A lone arginine marks one edge of the binding site, the only charged residue on a patch of helix and loop dominated by leucine, alanine and valine. The patch belongs to an Hpt domain-containing protein from Actinospica, and the binder is a nanobody of 116 residues. All structures and binding effects here are computed, and it would take experiments to confirm them.

Target sequence: MTGPARRPRPHPDPEVGAVSRAQLARVREDVGELSLRNYVSAYLDLLPGRLERIDQAVAAADGAEATRVMFDLRAASAMLGARRLPALLSALETTLNVGLPASPAQLAVVRAEADAVAAALRRYLGSTLGPTSAD

Starting nanobody: QVQLQESGGGLVQAGGSLRLSCAASGNLRDFLFIGWYRQAPGKEREFVAGIFLGTTIYADSVKGRFTISRDNAKNTVYLQMNSLKPEDTAVYYCAALGGEELKLYWGQGTQVTVSS

Residues are numbered sequentially along each chain, not by an antibody scheme. In the starting model, the binder's CDR2 loop hydrogen-bonds to that arginine, R84, and lies against the target's helices. CDR3 covers the target's T94, T95 and V98, while framework residues gather around L100 in a target loop. Each candidate makes one substitution in the best design so far and is compared with it.

## Candidate 1: F33W

The binder's F33, in CDR1, rests against the target's L100, and F33W enlarges its ring. The candidate comes out far behind in the prediction. The model cannot place it reliably on the target, so its contacts are unknown. Tryptophan may be too bulky for a space that suits phenylalanine.

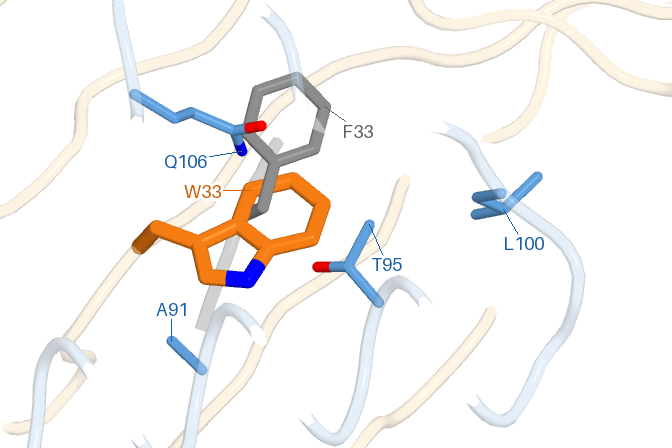
F33W near the target's A91, T95, L100 and Q106, with the old side chain in gray, the new one in orange and target residues in blue. Dashes in these pictures mark polar contacts in a single prediction; the description keeps to bonds found in a majority of the models.

## Candidate 2: F52Y

F52Y adds a hydroxyl to a CDR2 ring that nestles among the target's L88, A91, L92, Q106 and V109. This is predicted to impair binding severely, and no dependable binding geometry emerges. The ring probably fits its mostly nonpolar surroundings closely, leaving the hydroxyl short of room or of a hydrogen-bond partner.

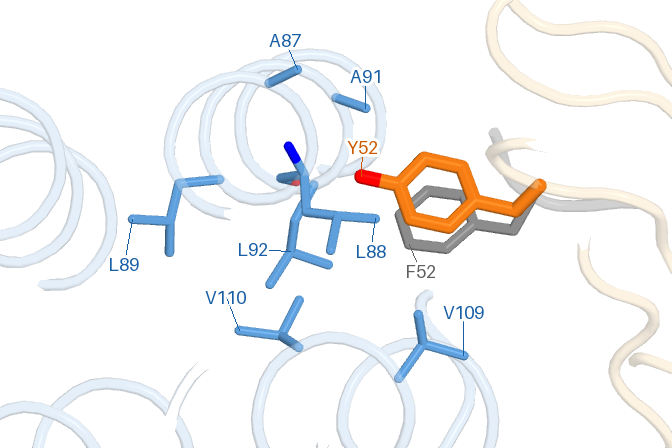
F52Y laid onto the earlier pose, near the target's L88, A91, L92 and V109.

## Candidate 3: G99P

The binder's G99, in CDR3, has no lasting contact with the target. G99P exchanges the most flexible residue for the most constrained. The predicted effect is strongly negative, with no settled position for the nanobody. Contacts do not explain this, but proline might deny the loop a bend it needs.

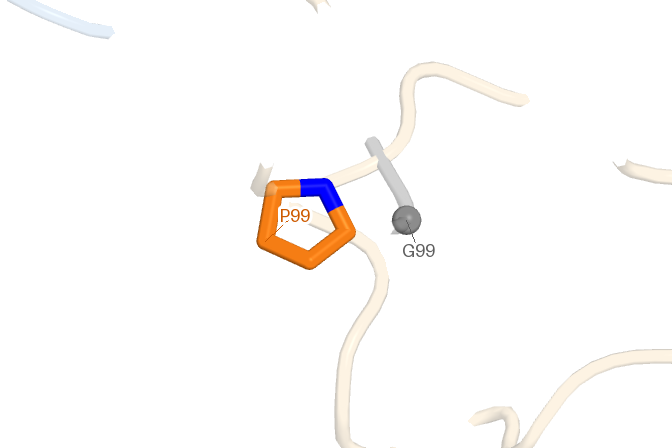
G99P laid onto the earlier pose, with no target residue close enough to draw.

## Candidate 4: I57D

I57D puts a negative charge in CDR2, where isoleucine leans on the target's A105 and Q106. The candidate is predicted to bind much more weakly, and its placement is uncertain. Aspartate likely gives up hydrophobic packing, and neither of those target residues offers a positive charge in return.

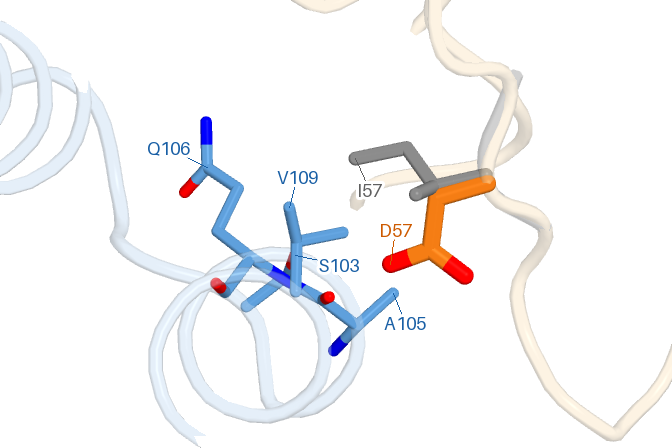
I57D laid onto the earlier pose, beside the target's S103, A105, Q106 and V109.

## Candidate 5: L104F

The binder's L104, in CDR3, meets the target's V98 and L100. L104F keeps the position hydrophobic but makes it aromatic. In the prediction it falls far behind, without a trustworthy model of the complex. A flat, rigid ring may mesh less well than leucine with these branched side chains.

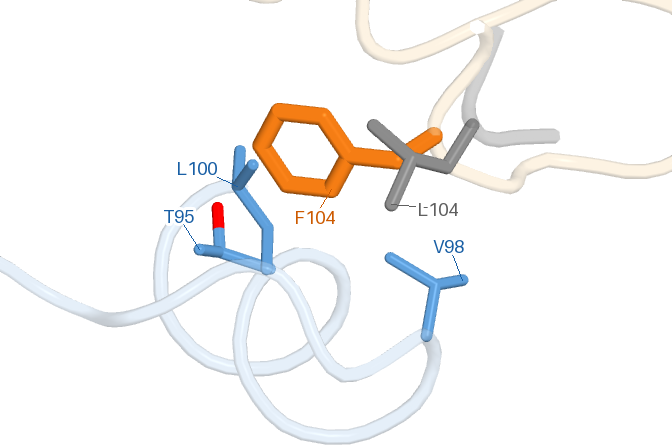
L104F laid onto the earlier pose, near the target's T95, V98 and L100.

## Candidate 6: L97W

L97W brings the largest side chain to a CDR3 position where leucine lies across the target's T94, T95 and V98. The predicted effect on binding is large and negative, and the model finds no convincing arrangement of the two proteins. Leucine already reaches the helix, so extra bulk could push the loop away.

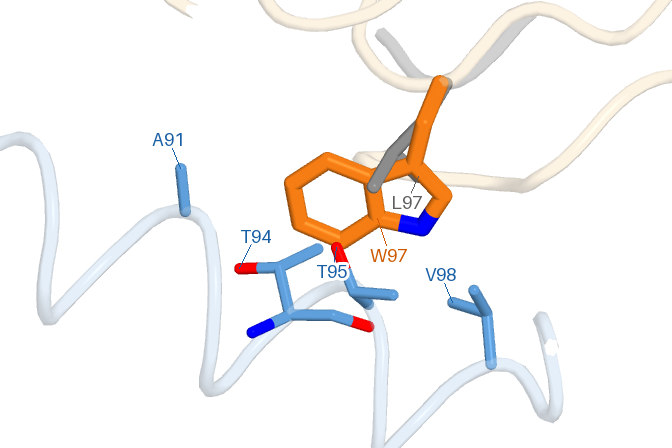
L97W laid onto the earlier pose, facing the target's A91, T94, T95 and V98.

## Candidate 7: L97F

L97F tries a smaller ring in place of the same leucine, against the target's T94, T95 and V98. This candidate is predicted to bind far more weakly than the starting design, and its pose is unresolved. Together, the two substitutions suggest that this spot suits a compact aliphatic side chain better than an aromatic one.

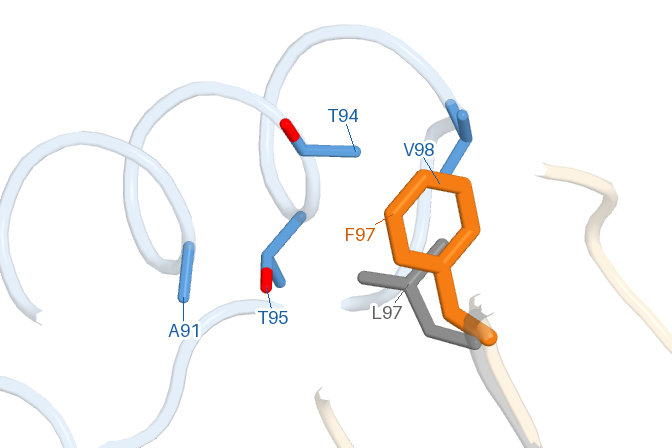
L97F laid onto the earlier pose, with the target's A91, T94, T95 and V98.

## Candidate 8: F52I

F52I replaces the binder's ring among the target's L88, A91, L92, Q106 and V109 with a shorter, branched hydrocarbon. It comes out far behind in the prediction, with no reliable contacts to inspect. Isoleucine probably cannot fill the same space. Since tyrosine also fares poorly, the site seems to need both the shape and the nonpolar character of phenylalanine.

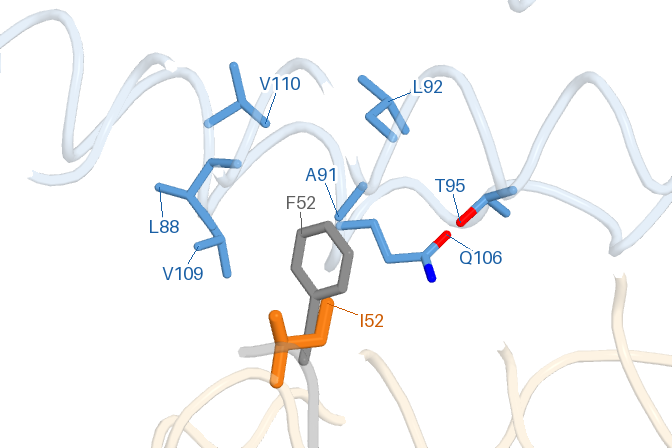
F52I laid onto the earlier pose, among the target's L88, A91, L92, Q106 and V109.

## Candidate 9: I57T

I57T keeps the branching of the isoleucine that touches the target's A105 and Q106, but is smaller and more polar. The substitution is predicted to impair binding greatly, and the model does not settle on a pose. Even without a charge, losing nonpolar surface here appears costly.

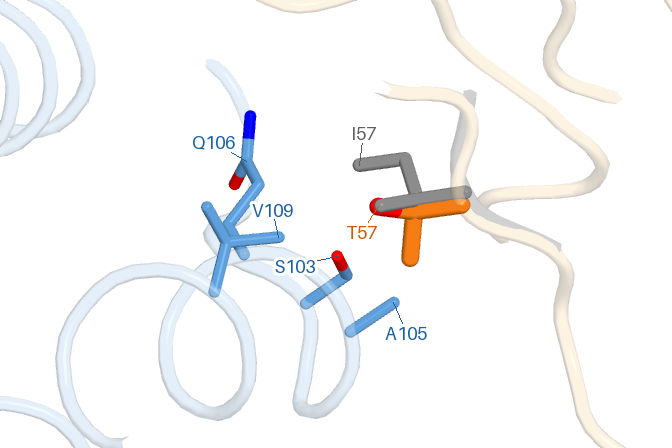
I57T laid onto the earlier pose, next to the target's S103, A105, Q106 and V109.

## Candidate 10: I57R

I57R offers the target's A105 and Q106 a long, positively charged side chain instead of isoleucine. The predicted effect is strongly negative, and how the candidate would dock is unclear. Acidic, neutral polar and basic replacements all lose ground, which points to hydrophobic packing as this position's likely job.

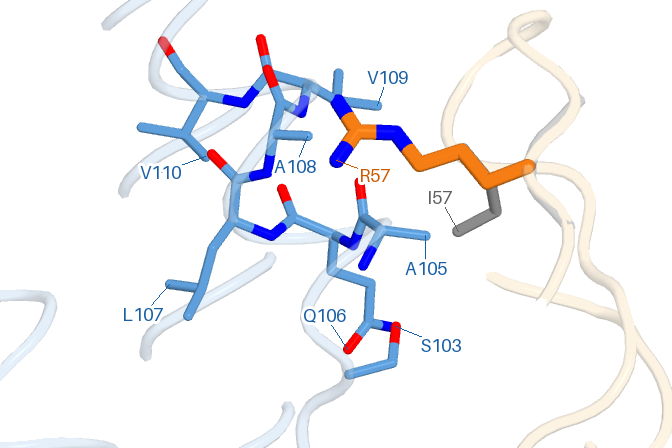
I57R laid onto the earlier pose, along the target's S103 and A105 through V110.

## Candidate 11: L102Q

The binder's L102, in CDR3, touches only the target's T94, and L102Q gives it a polar amide tip. This candidate comes out ahead in the prediction. Glutamine still sits against T94, with no new hydrogen bond to the target, so its contacts do not explain the gain. If the position is partly exposed, glutamine may keep the packing while being more at ease in water. L102Q is carried forward into the best design so far.

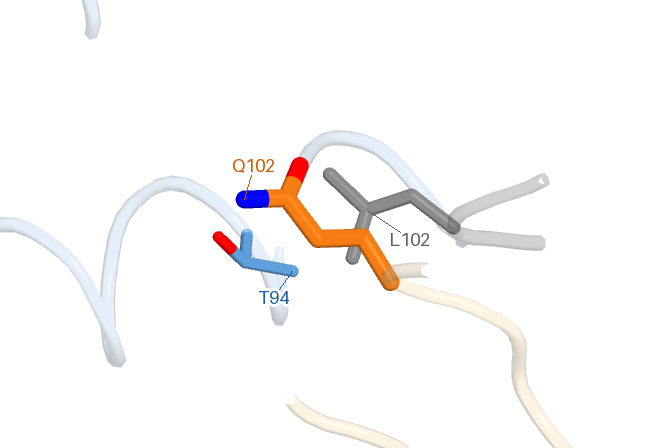
L102Q beside the target's T94.

## Candidate 12: F33N

With Q102 in place, F33N swaps the binder's ring against the target's L100 for a small polar side chain. The candidate is predicted to bind much more weakly. Asparagine leaves L100 and only grazes the target's A91 and Q106. The binder's L32 also loses its hold on the target's A91 and T94, and the binder's Y37 loses its hydrogen bond to the backbone of the target's P101. Given the tryptophan result, a ring of phenylalanine's size may help support the neighboring binder residues.

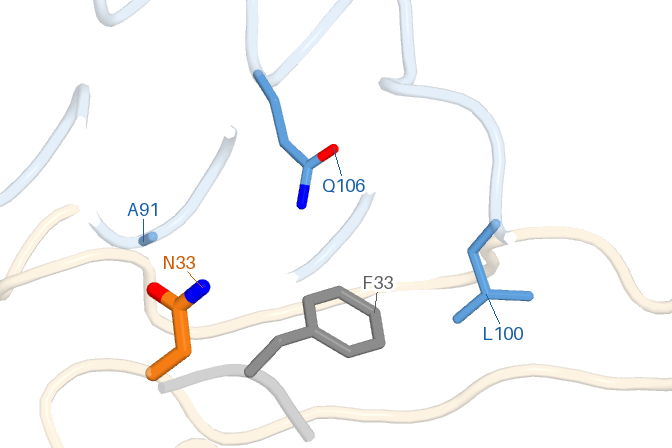
F33N with the target's A91, L100 and Q106.

## Candidate 13: G99P

G99P returns, now alongside Q102, at the CDR3 glycine that makes no steady contact with the target. In the prediction it lands far behind the best design so far. Proline makes no steady contact either, but the interface shifts around it. The binder's L97 picks up the target's A91, while its L32 lets go of the target's T94 and its F33 of the target's L100. The binder's Y37 also loses its backbone hydrogen bond. A stiffened loop may be disturbing the fit from a distance.

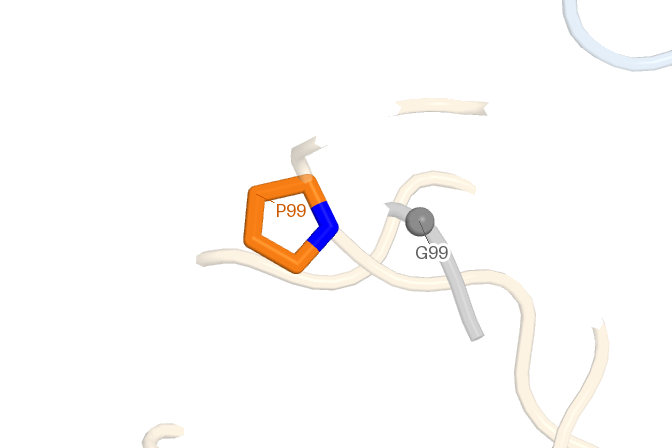
G99P in the design carrying Q102, with no target residue near enough to show.

## Candidate 14: I57D

I57D is also tried alongside Q102, again replacing the isoleucine that meets the target's A105 and Q106. It is predicted to impair binding sharply and yields no credible pose. The glutamine in CDR3 apparently cannot make up for a charge at this packing position in CDR2.

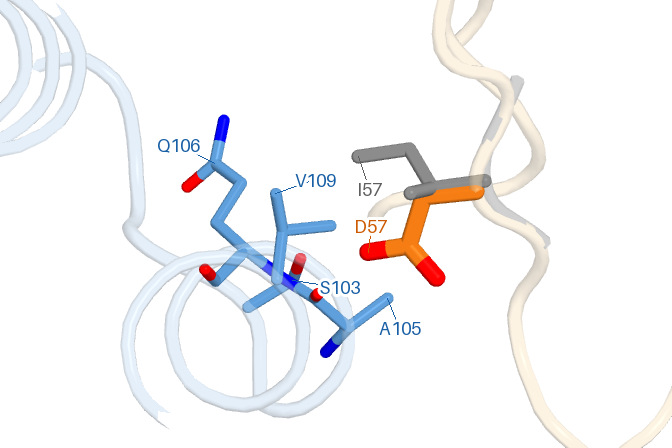
I57D laid onto the pose of the Q102 design, near the target's S103, A105, Q106 and V109.

## Candidate 15: G54P

The binder's G54 has no persistent target contact, but it lies between L53 and T55, which both hydrogen-bond to the target's R84. G54P restricts the backbone there. The predicted effect is large and negative, leaving the complex poorly defined. Glycine may permit a turn that presents both neighbors to the arginine, one that proline cannot adopt.

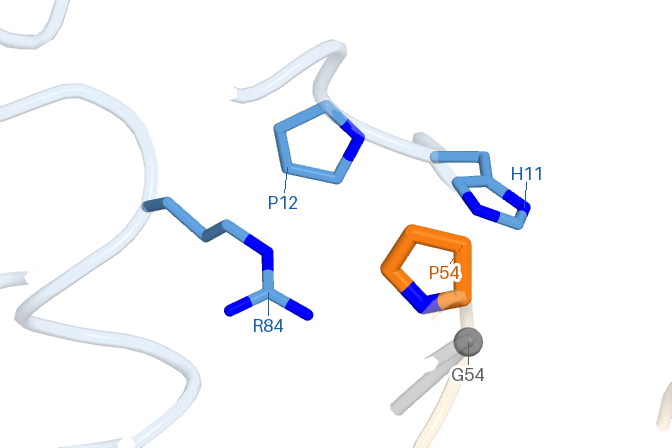
G54P laid onto the earlier pose, near the target's H11, P12 and R84.

## Candidate 16: A95S

A95S adds a hydroxyl at the base of CDR3, where alanine only brushes the target's L100. The candidate is predicted to bind far more weakly, and the model cannot position it with confidence. So light a contact hardly explains the drop. The hydroxyl may be unwelcome beside the hydrophobic cluster around L100, or it may unsettle the loop's base.

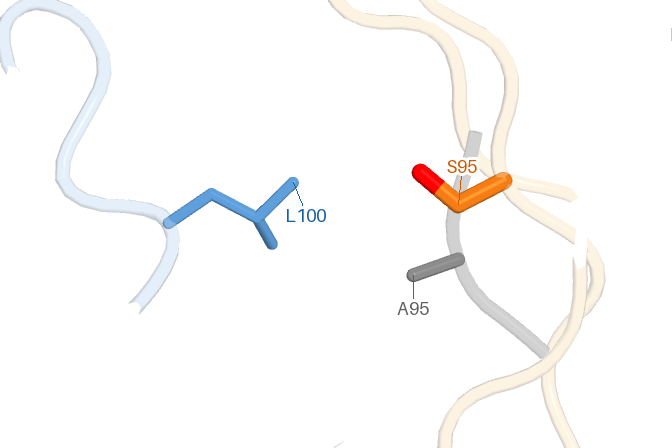
A95S next to the target's L100.

## Candidate 17: G98D

G98D adds a charged side chain at another CDR3 glycine with no regular target contact. This substitution is predicted to improve binding, and it is kept. Aspartate makes no steady contact either, and the binder loses both F33's packing against the target's L100 and Y37's backbone hydrogen bond. The contacts therefore do not account for the gain, though aspartate might favor a useful loop shape while staying in water. Those two lost interactions also vanish in candidates 12 and 13, so their loss alone is unlikely to explain those setbacks.

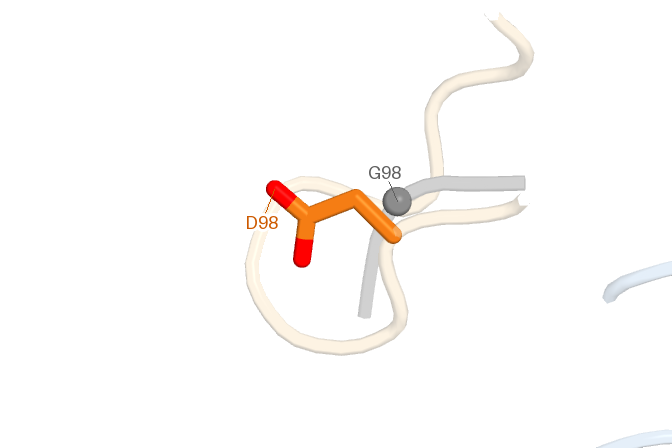
G98D, with no target residue close enough to be drawn.

## The resulting design

The best design overall carries G98D and L102Q. It is predicted to bind much more tightly than the starting nanobody, and its interface is modelled with confidence.

Final sequence: QVQLQESGGGLVQAGGSLRLSCAASGNLRDFLFIGWYRQAPGKEREFVAGIFLGTTIYADSVKGRFTISRDNAKNTVYLQMNSLKPEDTAVYYCAALDGEEQKLYWGQGTQVTVSS

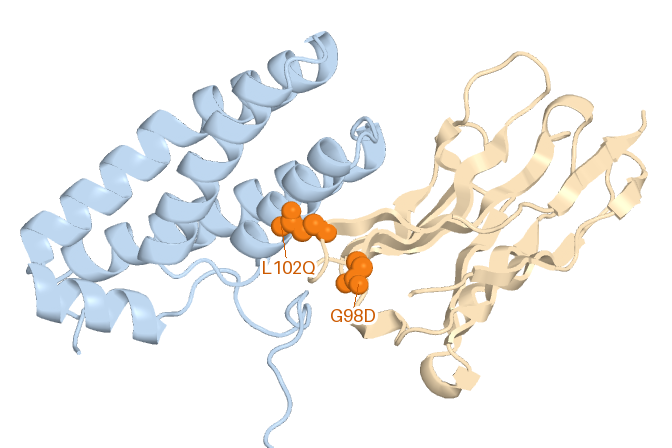
The whole final complex, with the target in pale blue, the binder in pale orange and the side chains of G98D and L102Q as orange spheres.

## What this target wants

The predictions favor a closely fitted, mostly hydrophobic interface. In CDR2, that means phenylalanine at 52 against the target's L88, A91, Q106 and V109, and isoleucine at 57 against its A105. The backbone of the binder's L53 and the adjacent T55 supply hydrogen bonds to the target's R84. In CDR3, leucines at 97 and 104 cover the target's T94, T95, V98 and L100. The binder's L32 adds packing on the target's A91 and T94, its Y37 and W106 on L100, and its F47 on S103, though none of these four positions is varied here.

The predictions disfavor aromatic rings at binder positions 97 and 104, polar or charged residues at 57, serine at 95 and proline at 54 or 99. Phenylalanine is preferred over both alternatives tried at 52, and likewise at 33, even though F33 ends without a steady target contact. Polarity is favored at two CDR3 positions outside the main hydrophobic contacts: glutamine at 102, resting on the target's T94, and aspartate at 98, clear of the target.